# Toxin RelE and a Nanobody: A Case Study in Molecular Recognition

Target, toxin RelE: MRHCRMIKFMKTKPITVVETSVFTRRADKILGEEGRKAVIDFLANNPLAGDEIPETGGVRKVRISARGKGKSGGARVIYYYLDDDMPLFALLIYGKDEQDDMTAEQKKIVSKLAASIKGSHRRRKVK

Starting nanobody: DVQLQASGGGSVQAGGSLRLSCVASQNLPSTITRGWYRQVPGSQRERVALIIRRVANYAGSVEGRFTISRDNAKNSIYLQMNNLKPEDSAVYYCRANKGYDYWGQGTQVTVSS

This is the structural model for those sequences.
Amino acid sequence: MRHCRMIKFMKTKPITVVETSVFTRRADKILGEEGRKAVIDFLANNPLAGDEIPETGGVRKVRISARGKGKSGGARVIYYYLDDDMPLFALLIYGKDEQDDMTAEQKKIVSKLAASIKGSHRRRKVK
Amino acid sequence: DVQLQASGGGSVQAGGSLRLSCVASQNLPSTITRGWYRQVPGSQRERVALIIRRVANYAGSVEGRFTISRDNAKNSIYLQMNNLKPEDSAVYYCRANKGYDYWGQGTQVTVSS
């Protein structure tokens, strides 16, 4: 039997994660800088781990547990991921104790962001 | 190549606990995603838990009952499974992603009513 696990069909390109300024500030506050880096690494390596949020055009929510400074804490990360041909966008993060789900207003904002990102990606492909 | 050896499976009654272990053949830095997946015959392999650095993620069906952890000195990850239910019965596979996906051979978990 020929060798089937091959370097030559590695399907992983490095995924670039782009953070909103709100995400960066909140992640640093909730998890600390090392915790934020860990979440970014998690998203880059596991872009499909989150569930799609209905009616948002591709926005996902993932639950994470992170330990920092002797604390164990849960957080929710809201991000947009379409495919490997564009960056993953880390849009929002909130602690388990802050919110259970996004508000209707937050959903509208992230949906508009996702649509704008998708529109820009389509224009790049056409060019 | 990385080789993964999973162990710790067995039979237990509902409500019981098991601890799975997965040893890697070489040191894997904490920036490598490792995790546990499970498969029931006739179904696709499903994610159970992932760990990278200090971040863990769980499938909703196991959150609060299962805990993934890592011991870098032993090149190992663990899955502590508490309050086991019959639907947790499956073959559990460990995974490490280092440029490619590496899988252990699996360990059977059987939970009886």

Every pose, contact and ranking described here is a product of computation, and none has been measured. Numbering is sequential along each chain as shown.

## p.Val55Gln/p.Asn57Phe

The first step makes two mutations in CDR2, the loop that lies along a helix and a strand of the target. The pair scores far below the template, the starting nanobody, which stays in place. In the template, Val55 nestles among the target's Ala38, Val39, Phe42 and Ile64, while the Asn57 side chain touches target Phe42 and hydrogen-bonds to the backbone of target Arg63. The model finds no trustworthy placement for either replacement. Polar glutamine probably suits Val55's greasy surroundings poorly, but the two changes cannot be separated.

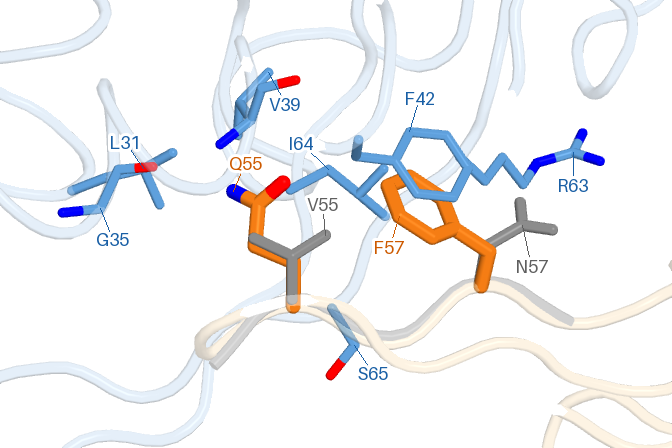
p.Val55Gln and p.Asn57Phe, laid onto the earlier pose, with old side chains in gray, new ones in orange and target residues, including Val39, Phe42 and Ile64, in blue. The close-ups each come from a single predicted structure, whose polar contacts are dashed; the text follows the consensus of the predictions, so the two can differ.

## p.Asn57Val/p.Tyr100Lys

This step joins a CDR2 mutation to one in CDR3, where Tyr100 only grazes the target's Met10. It is a far poorer predicted binder, so the template is unchanged. Val57 still touches target Phe42 and adds Val62 and Ile64, but the side-chain hydrogen bond to the backbone of target Arg63 is gone. Lys100 makes no lasting contact. Valine is somewhat bulkier than asparagine, so crowding may contribute, though the lysine could equally be responsible.

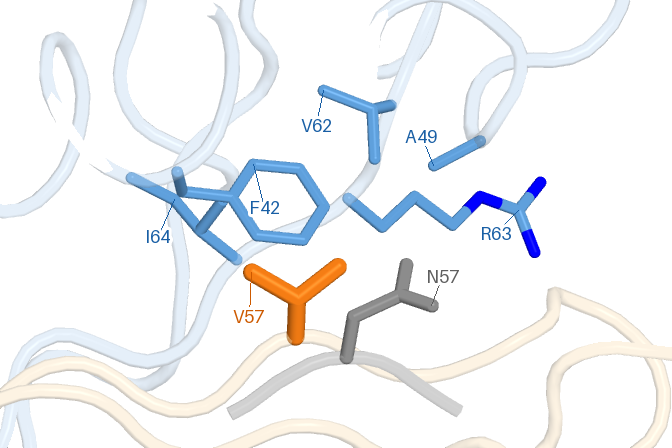
p.Asn57Val beside the target's Phe42, Ala49, Val62, Arg63 and Ile64.

## p.Thr33Tyr

Thr33 sits in CDR1 and lightly brushes the target's Asn45 and Asn46. Putting tyrosine here is expected to hurt badly, and the template is retained. The new side chain has no reliable modelled position, so its contacts cannot be read. A plausible reason is size: tyrosine is much larger than threonine and may not fit where the smaller residue sits close to the target.

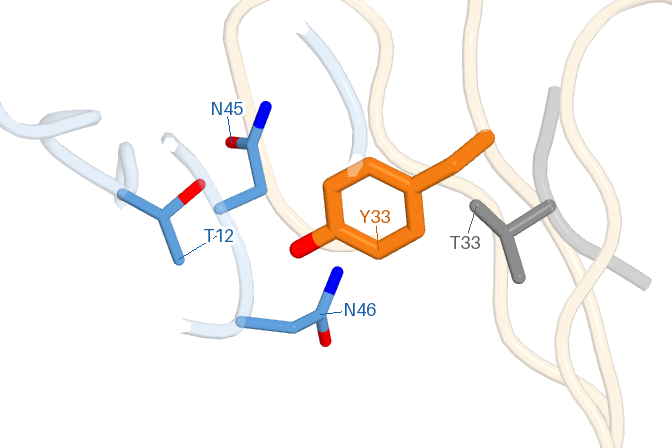
p.Thr33Tyr near the target's Thr12, Asn45 and Asn46.

## p.Arg54Ser

Arg54, in CDR2, lies alongside a target strand. With serine in its place, the nanobody is predicted to bind better, and this version becomes the new template. The arginine pairs backbone to backbone with target Arg67 and also rests its side chain there. Serine keeps the backbone pairing and gives up the side-chain contact. Removing one of two neighboring positive charges probably eases repulsion. Elsewhere, the binder's Ile52 gains contact with target Asn45.

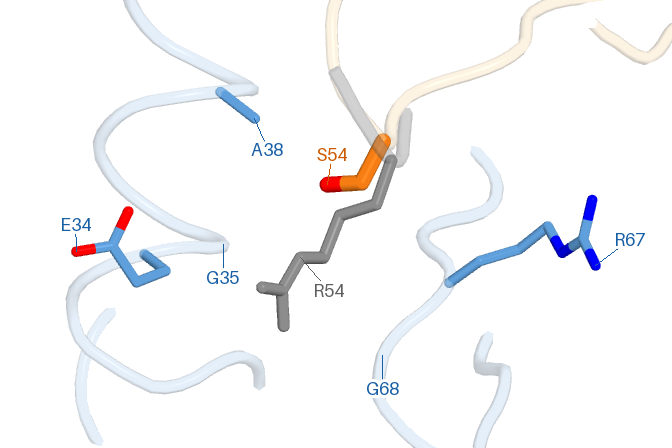
p.Arg54Ser near the target's Glu34, Gly35, Ala38, Arg67 and Gly68.

## p.Asn57Tyr

Position 57 in CDR2 now receives tyrosine, alone. Predicted binding is far weaker, and the serine-54 template stands. Tyr57 is not short of contacts: it touches target Phe42 and Val62, and its side chain hydrogen-bonds to the backbone of target Ala49 instead of Arg63. The whole pose shifts, however. The likely problem is bulk, with the large ring fitting only if the nanobody moves.

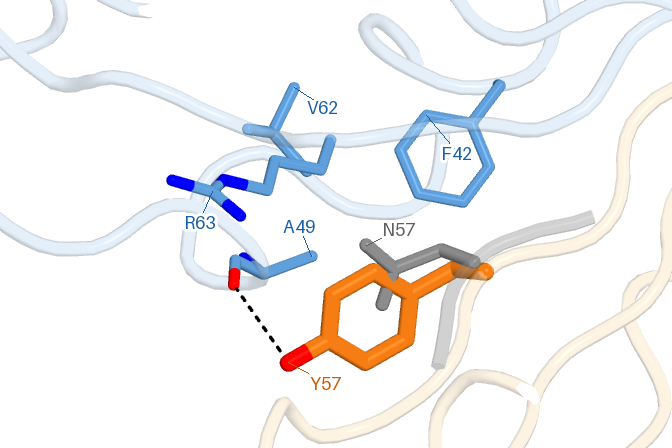
p.Asn57Tyr beside the target's Phe42, Ala49, Val62 and Arg63.

## p.Arg53Ser

Arg53 is the CDR2 residue facing the target's helical Asp41. Its change to serine scores far below the template, which is kept. The arginine forms a salt bridge with target Asp41 and also lies against Ala38; the serine holds no stable contact with the target at all. Serine is short and uncharged, so the loss of a positive charge opposite Asp41 is the probable cause.

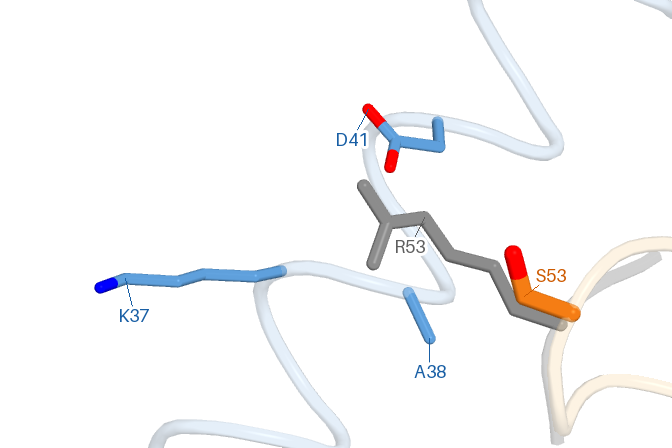
p.Arg53Ser near the target's Lys37, Ala38 and Asp41.

## p.Ile32Val/p.Arg53Ser

Here the serine at position 53 comes with a conservative mutation in CDR1, isoleucine to valine at position 32. The pair is predicted to bind far worse, and the template does not change. Residue 32 has no settled target contact before or after. Ser53 again lacks the contacts of Arg53, including the salt bridge with target Asp41. Two gains appear elsewhere: the Ser54 side chain hydrogen-bonds to the backbone of target Arg67, and the binder's Tyr100 meets target Lys8. They evidently do not make up for the missing charge pair.

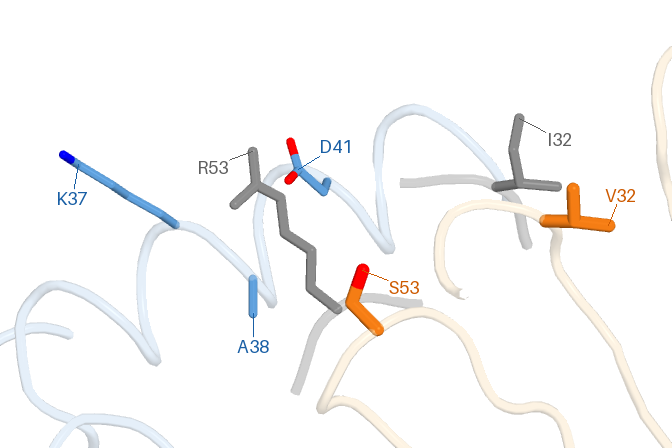
p.Ile32Val and p.Arg53Ser, with the target's Lys37, Ala38 and Asp41.

## p.Ser54Tyr/p.Ala56Ser

Two CDR2 mutations fall along the strand-pairing edge of the loop. Together they score level with the template, which is retained. Tyr54 reaches widely, touching the target's Gly35, Ala38, Ala66, Arg67 and Gly68, with side-chain hydrogen bonds to the backbone of Glu34 and Gly35. It replaces a serine that pairs only through its backbone, with Arg67. Ser56 keeps the backbone pairing with target Ser65 that Ala56 had. The contacts do not explain why so much added surface brings no predicted gain.

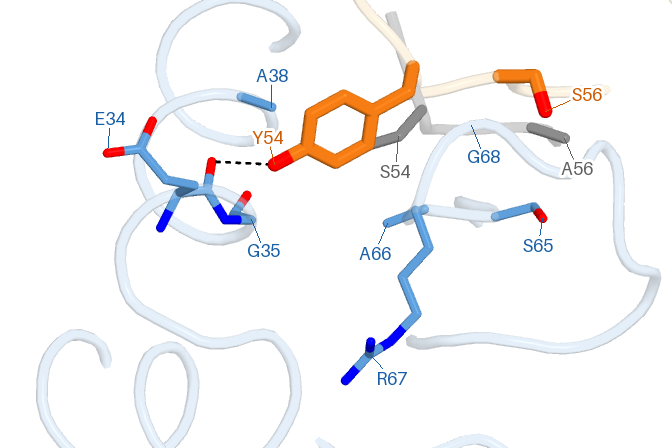
p.Ser54Tyr and p.Ala56Ser near the target's Glu34, Gly35, Ser65, Arg67 and Gly68.

## p.Tyr100Gly

Tyr100, in CDR3, rests against the target's loop residue Met10. Cutting it back to glycine leaves predicted binding about the same, and the template carries on. Gly100 has no side chain and makes no lasting contact. The tyrosine's touch on Met10 therefore seems to contribute little.

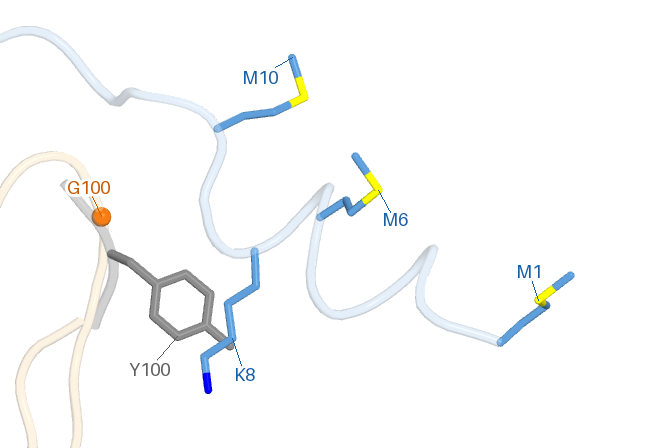
p.Tyr100Gly near the target's Met1, Met6, Lys8 and Met10.

## p.Arg53Lys/p.Val55Thr

This CDR2 pair keeps a positive charge at position 53 and places a hydroxyl at position 55. It is a far poorer predicted binder, and the template remains. Before the change, Arg53 bridges to target Asp41, and Val55 sits among target Ala38, Val39, Phe42 and Ile64. Afterward, neither residue can be placed with confidence. Since lysine preserves the charge, threonine's polarity in hydrophobic surroundings is a reasonable suspect, but the pair does not isolate it.

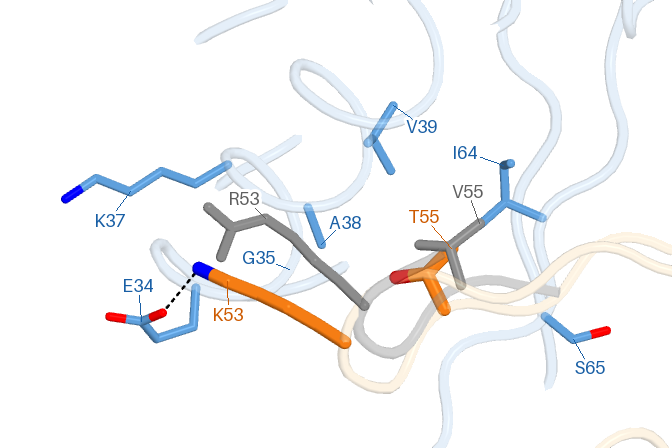
p.Arg53Lys and p.Val55Thr near the target's Lys37, Ala38, Val39, Ile64 and Ser65.

## p.Leu50Asp/p.Ala56Thr

Leu50 opens the CDR2 contact region, touching the target's Phe42 and Asn46; Ala56 pairs backbone to backbone with target Ser65. Mutating both is expected to hurt severely, so the template is not replaced. Neither new residue has a dependable position in the model. A negative charge beside the aromatic Phe42 is the likelier fault, although threonine's share is unknown.

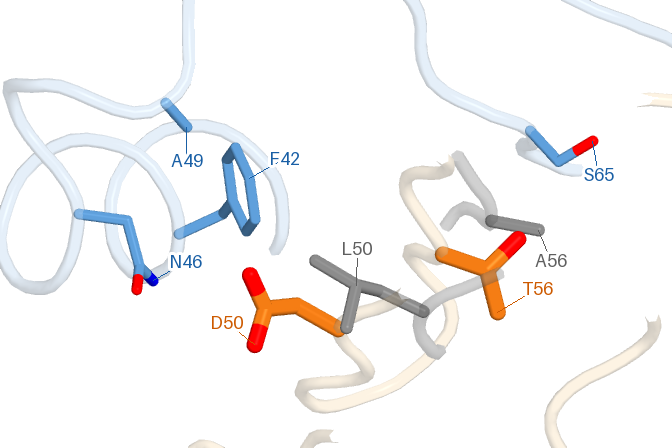
p.Leu50Asp and p.Ala56Thr near the target's Phe42, Asn46, Ala49 and Ser65.

## p.Ile52Tyr/p.Ala56Lys

Ile52 lies against the target helix, in contact with Asp41, Phe42 and Asn45, while Ala56 pairs with target Ser65. With tyrosine and lysine here, the nanobody scores above the template and takes its place. Tyr52 retains all three contacts and adds hydrogen bonds with target Asp41 and Asn45; Lys56 preserves the backbone pairing. Elsewhere, binder Thr33 meets target Asn46, and salt bridges join binder Arg47 to target Asp51 and binder Glu63 to target Arg76. Arg53 loses its packing against Ala38 and Asp41. An aromatic ring beside target Phe42 may well help, but the two mutations are not separated.

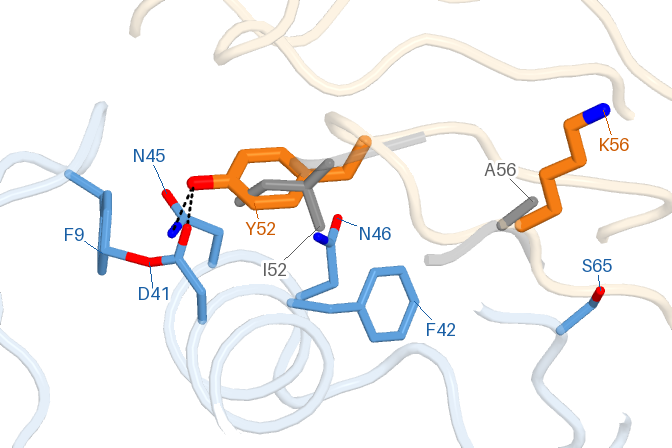
p.Ile52Tyr and p.Ala56Lys near the target's Asp41, Phe42, Asn45, Asn46 and Ser65.

## p.Asn57Ala/p.Asn97Asp

One mutation shortens CDR2 residue 57; the other puts a negative charge in CDR3, at a position without a settled contact. Predicted binding is stronger, and this pair joins the template. Ala57 still touches target Phe42 but gives up the side-chain hydrogen bond to the Arg63 backbone. Asp97 just reaches target Phe9 and Met10. The pose shifts: binder Asp1 meets target Met6, Leu28 meets Phe9, and the Arg47 side chain hydrogen-bonds to the Leu48 backbone, while Leu50 leaves Phe42. Alanine's small size may suit the tight spot at 57, though Asp97 could share the credit.

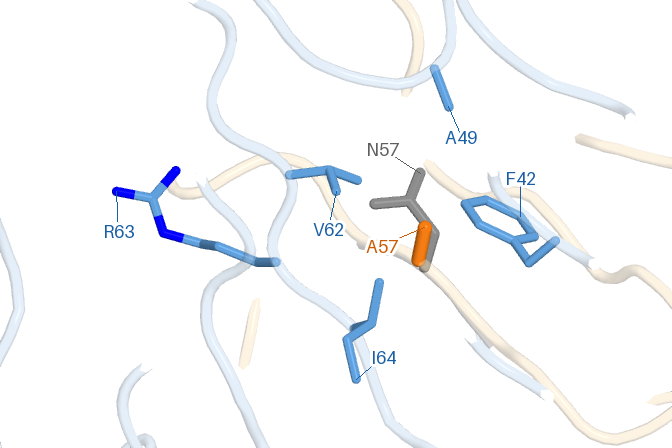
p.Asn57Ala beside the target's Phe42, Ala49, Val62, Arg63 and Ile64.

## p.Tyr52Phe

This single mutation removes only the hydroxyl of CDR2 Tyr52. The result is predicted to bind about as well as the template, which is kept. Phe52 loses the hydrogen bonds with target Asp41 and Asn45 but still lies against both, and against Phe42. The aromatic ring, common to both residues, probably matters more than the hydroxyl.

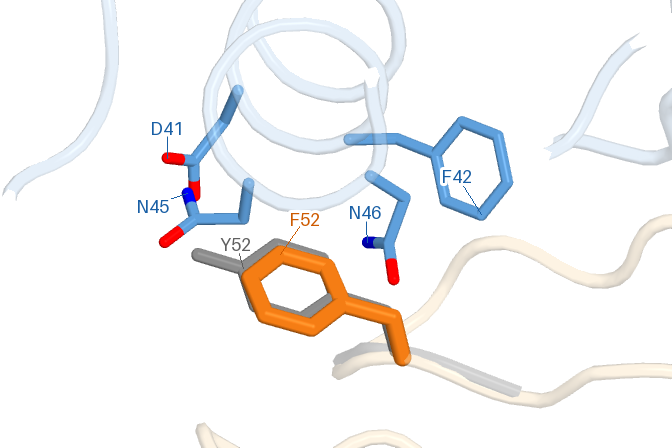
p.Tyr52Phe near the target's Asp41, Phe42, Asn45 and Asn46.

## p.Asp97Thr/p.Lys98Arg

Two neighboring CDR3 residues change where the loop meets the target's Phe9 to Thr12 stretch. The outcome is a near tie, and the template holds. Thr97 grazes only target Phe9, not Met10. Arg98 exchanges Lys98's hydrogen bond with target Thr12 for contact with Phe9. Binder Tyr102 also gains Phe9, while Asp1 loses Met6. These small gains and losses plausibly cancel.

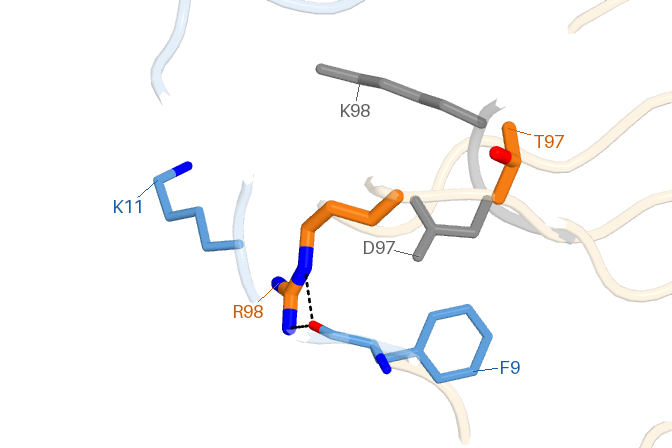
p.Asp97Thr and p.Lys98Arg near the target's Phe9 and Lys11, with the old binder laid onto the new pose.

## p.Leu50Ile/p.Lys98Gln

A like-for-like hydrophobic change in CDR2 accompanies the loss of a charge in CDR3. No real difference from the template is predicted, so nothing is carried forward. Ile50 touches target Phe42 where Leu50 touches Ala49. Gln98 rests against target Thr12 without the hydrogen bond that lysine makes. Leucine and isoleucine are similar in size and greasiness, which fits the even result.

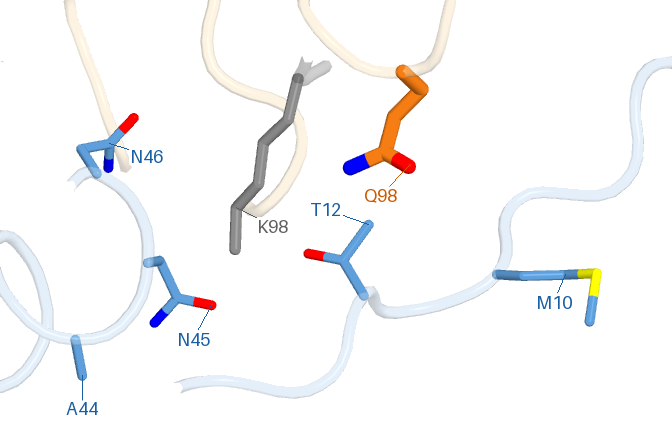
p.Lys98Gln near the target's Met10, Thr12, Ala44, Asn45 and Asn46.

## p.Tyr58Phe/p.Tyr102Trp

Tyr58 ends the CDR2 strand pairing, and Tyr102 lies in CDR3 against the target's Met6 and Ile7. Changing both leaves the score essentially level, and the template stays. Phe58 retains the backbone pairing with target Arg63, which does not need the lost hydroxyl. Trp102 has no stable target contact, and binder Asp1 and Leu28 also let go of target Met6 and Phe9. Those outlying contacts appear to carry little weight.

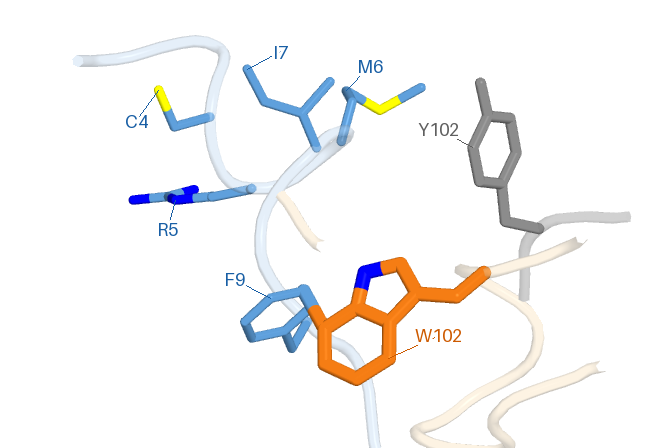
p.Tyr102Trp near the target's Cys4, Arg5, Met6, Ile7 and Phe9.

## p.Thr31Ser/p.Lys56Leu

A slight trim in CDR1 is paired with a charged-to-hydrophobic change in CDR2. Predicted binding is again indistinguishable from the template's, and the template is not replaced. Ser31 barely reaches target Lys11, which Thr31 does not contact. Leu56 preserves the backbone pairing with target Ser65, so the side chain at 56 seems to matter little.

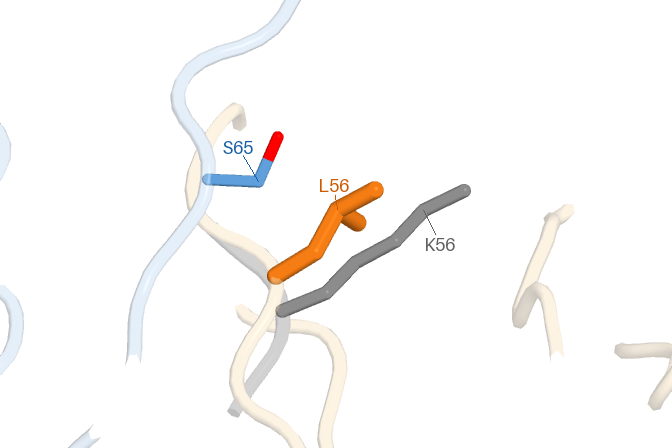
p.Lys56Leu beside the target's Ser65.

## The final design

The best design overall is the template set by p.Asn57Ala/p.Asn97Asp, which also carries p.Arg54Ser, p.Ile52Tyr and p.Ala56Lys. It scores far above the starting nanobody, and its modelled interface is a confident one.

Final nanobody: DVQLQASGGGSVQAGGSLRLSCVASQNLPSTITRGWYRQVPGSQRERVALIYRSVKAYAGSVEGRFTISRDNAKNSIYLQMNNLKPEDSAVYYCRADKGYDYWGQGTQVTVSS

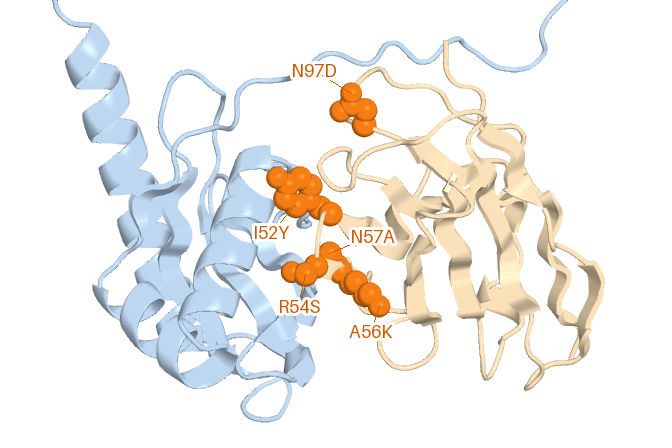
The complete final complex, with the target in pale blue, the binder in pale orange and the side chains that differ from the start as orange spheres.

## What this target wants from a binder

The predictions favor a CDR2-centered interface. At position 53 they favor arginine, whose positive charge faces target Asp41; serine fails alone and in a pair, while lysine remains unresolved. Position 55 appears to want a hydrophobic side chain such as valine among target Ala38, Phe42 and Ile64. Polar glutamine and threonine both appear in failing pairs, though neither was tested alone.

Position 57 seems to need something small against target Phe42. Tyrosine fails alone, valine and phenylalanine fail in pairs, and alanine belongs to an improving one. Position 52 favors an aromatic ring, with or without a hydroxyl. Position 50 accepts leucine or isoleucine, while aspartate is a poor prospect, again judged only from a pair. In CDR1, position 33 favors threonine over bulky tyrosine.

Positions 54, 56 and 58 pair with the target strand through their backbones. Avoiding arginine at 54, next to target Arg67, is favored; position 56 accepts several side chains, though threonine is unresolved. CDR3 looks more forgiving: changes at 97, 98 and 102 hardly alter the prediction, nor does glycine at 100, although lysine there appears in a failing pair.

The broad advice is to keep the charge pair with Asp41, keep the center of CDR2 hydrophobic, and avoid bulk at 33 and 57. More contacts alone do not ensure a better prediction.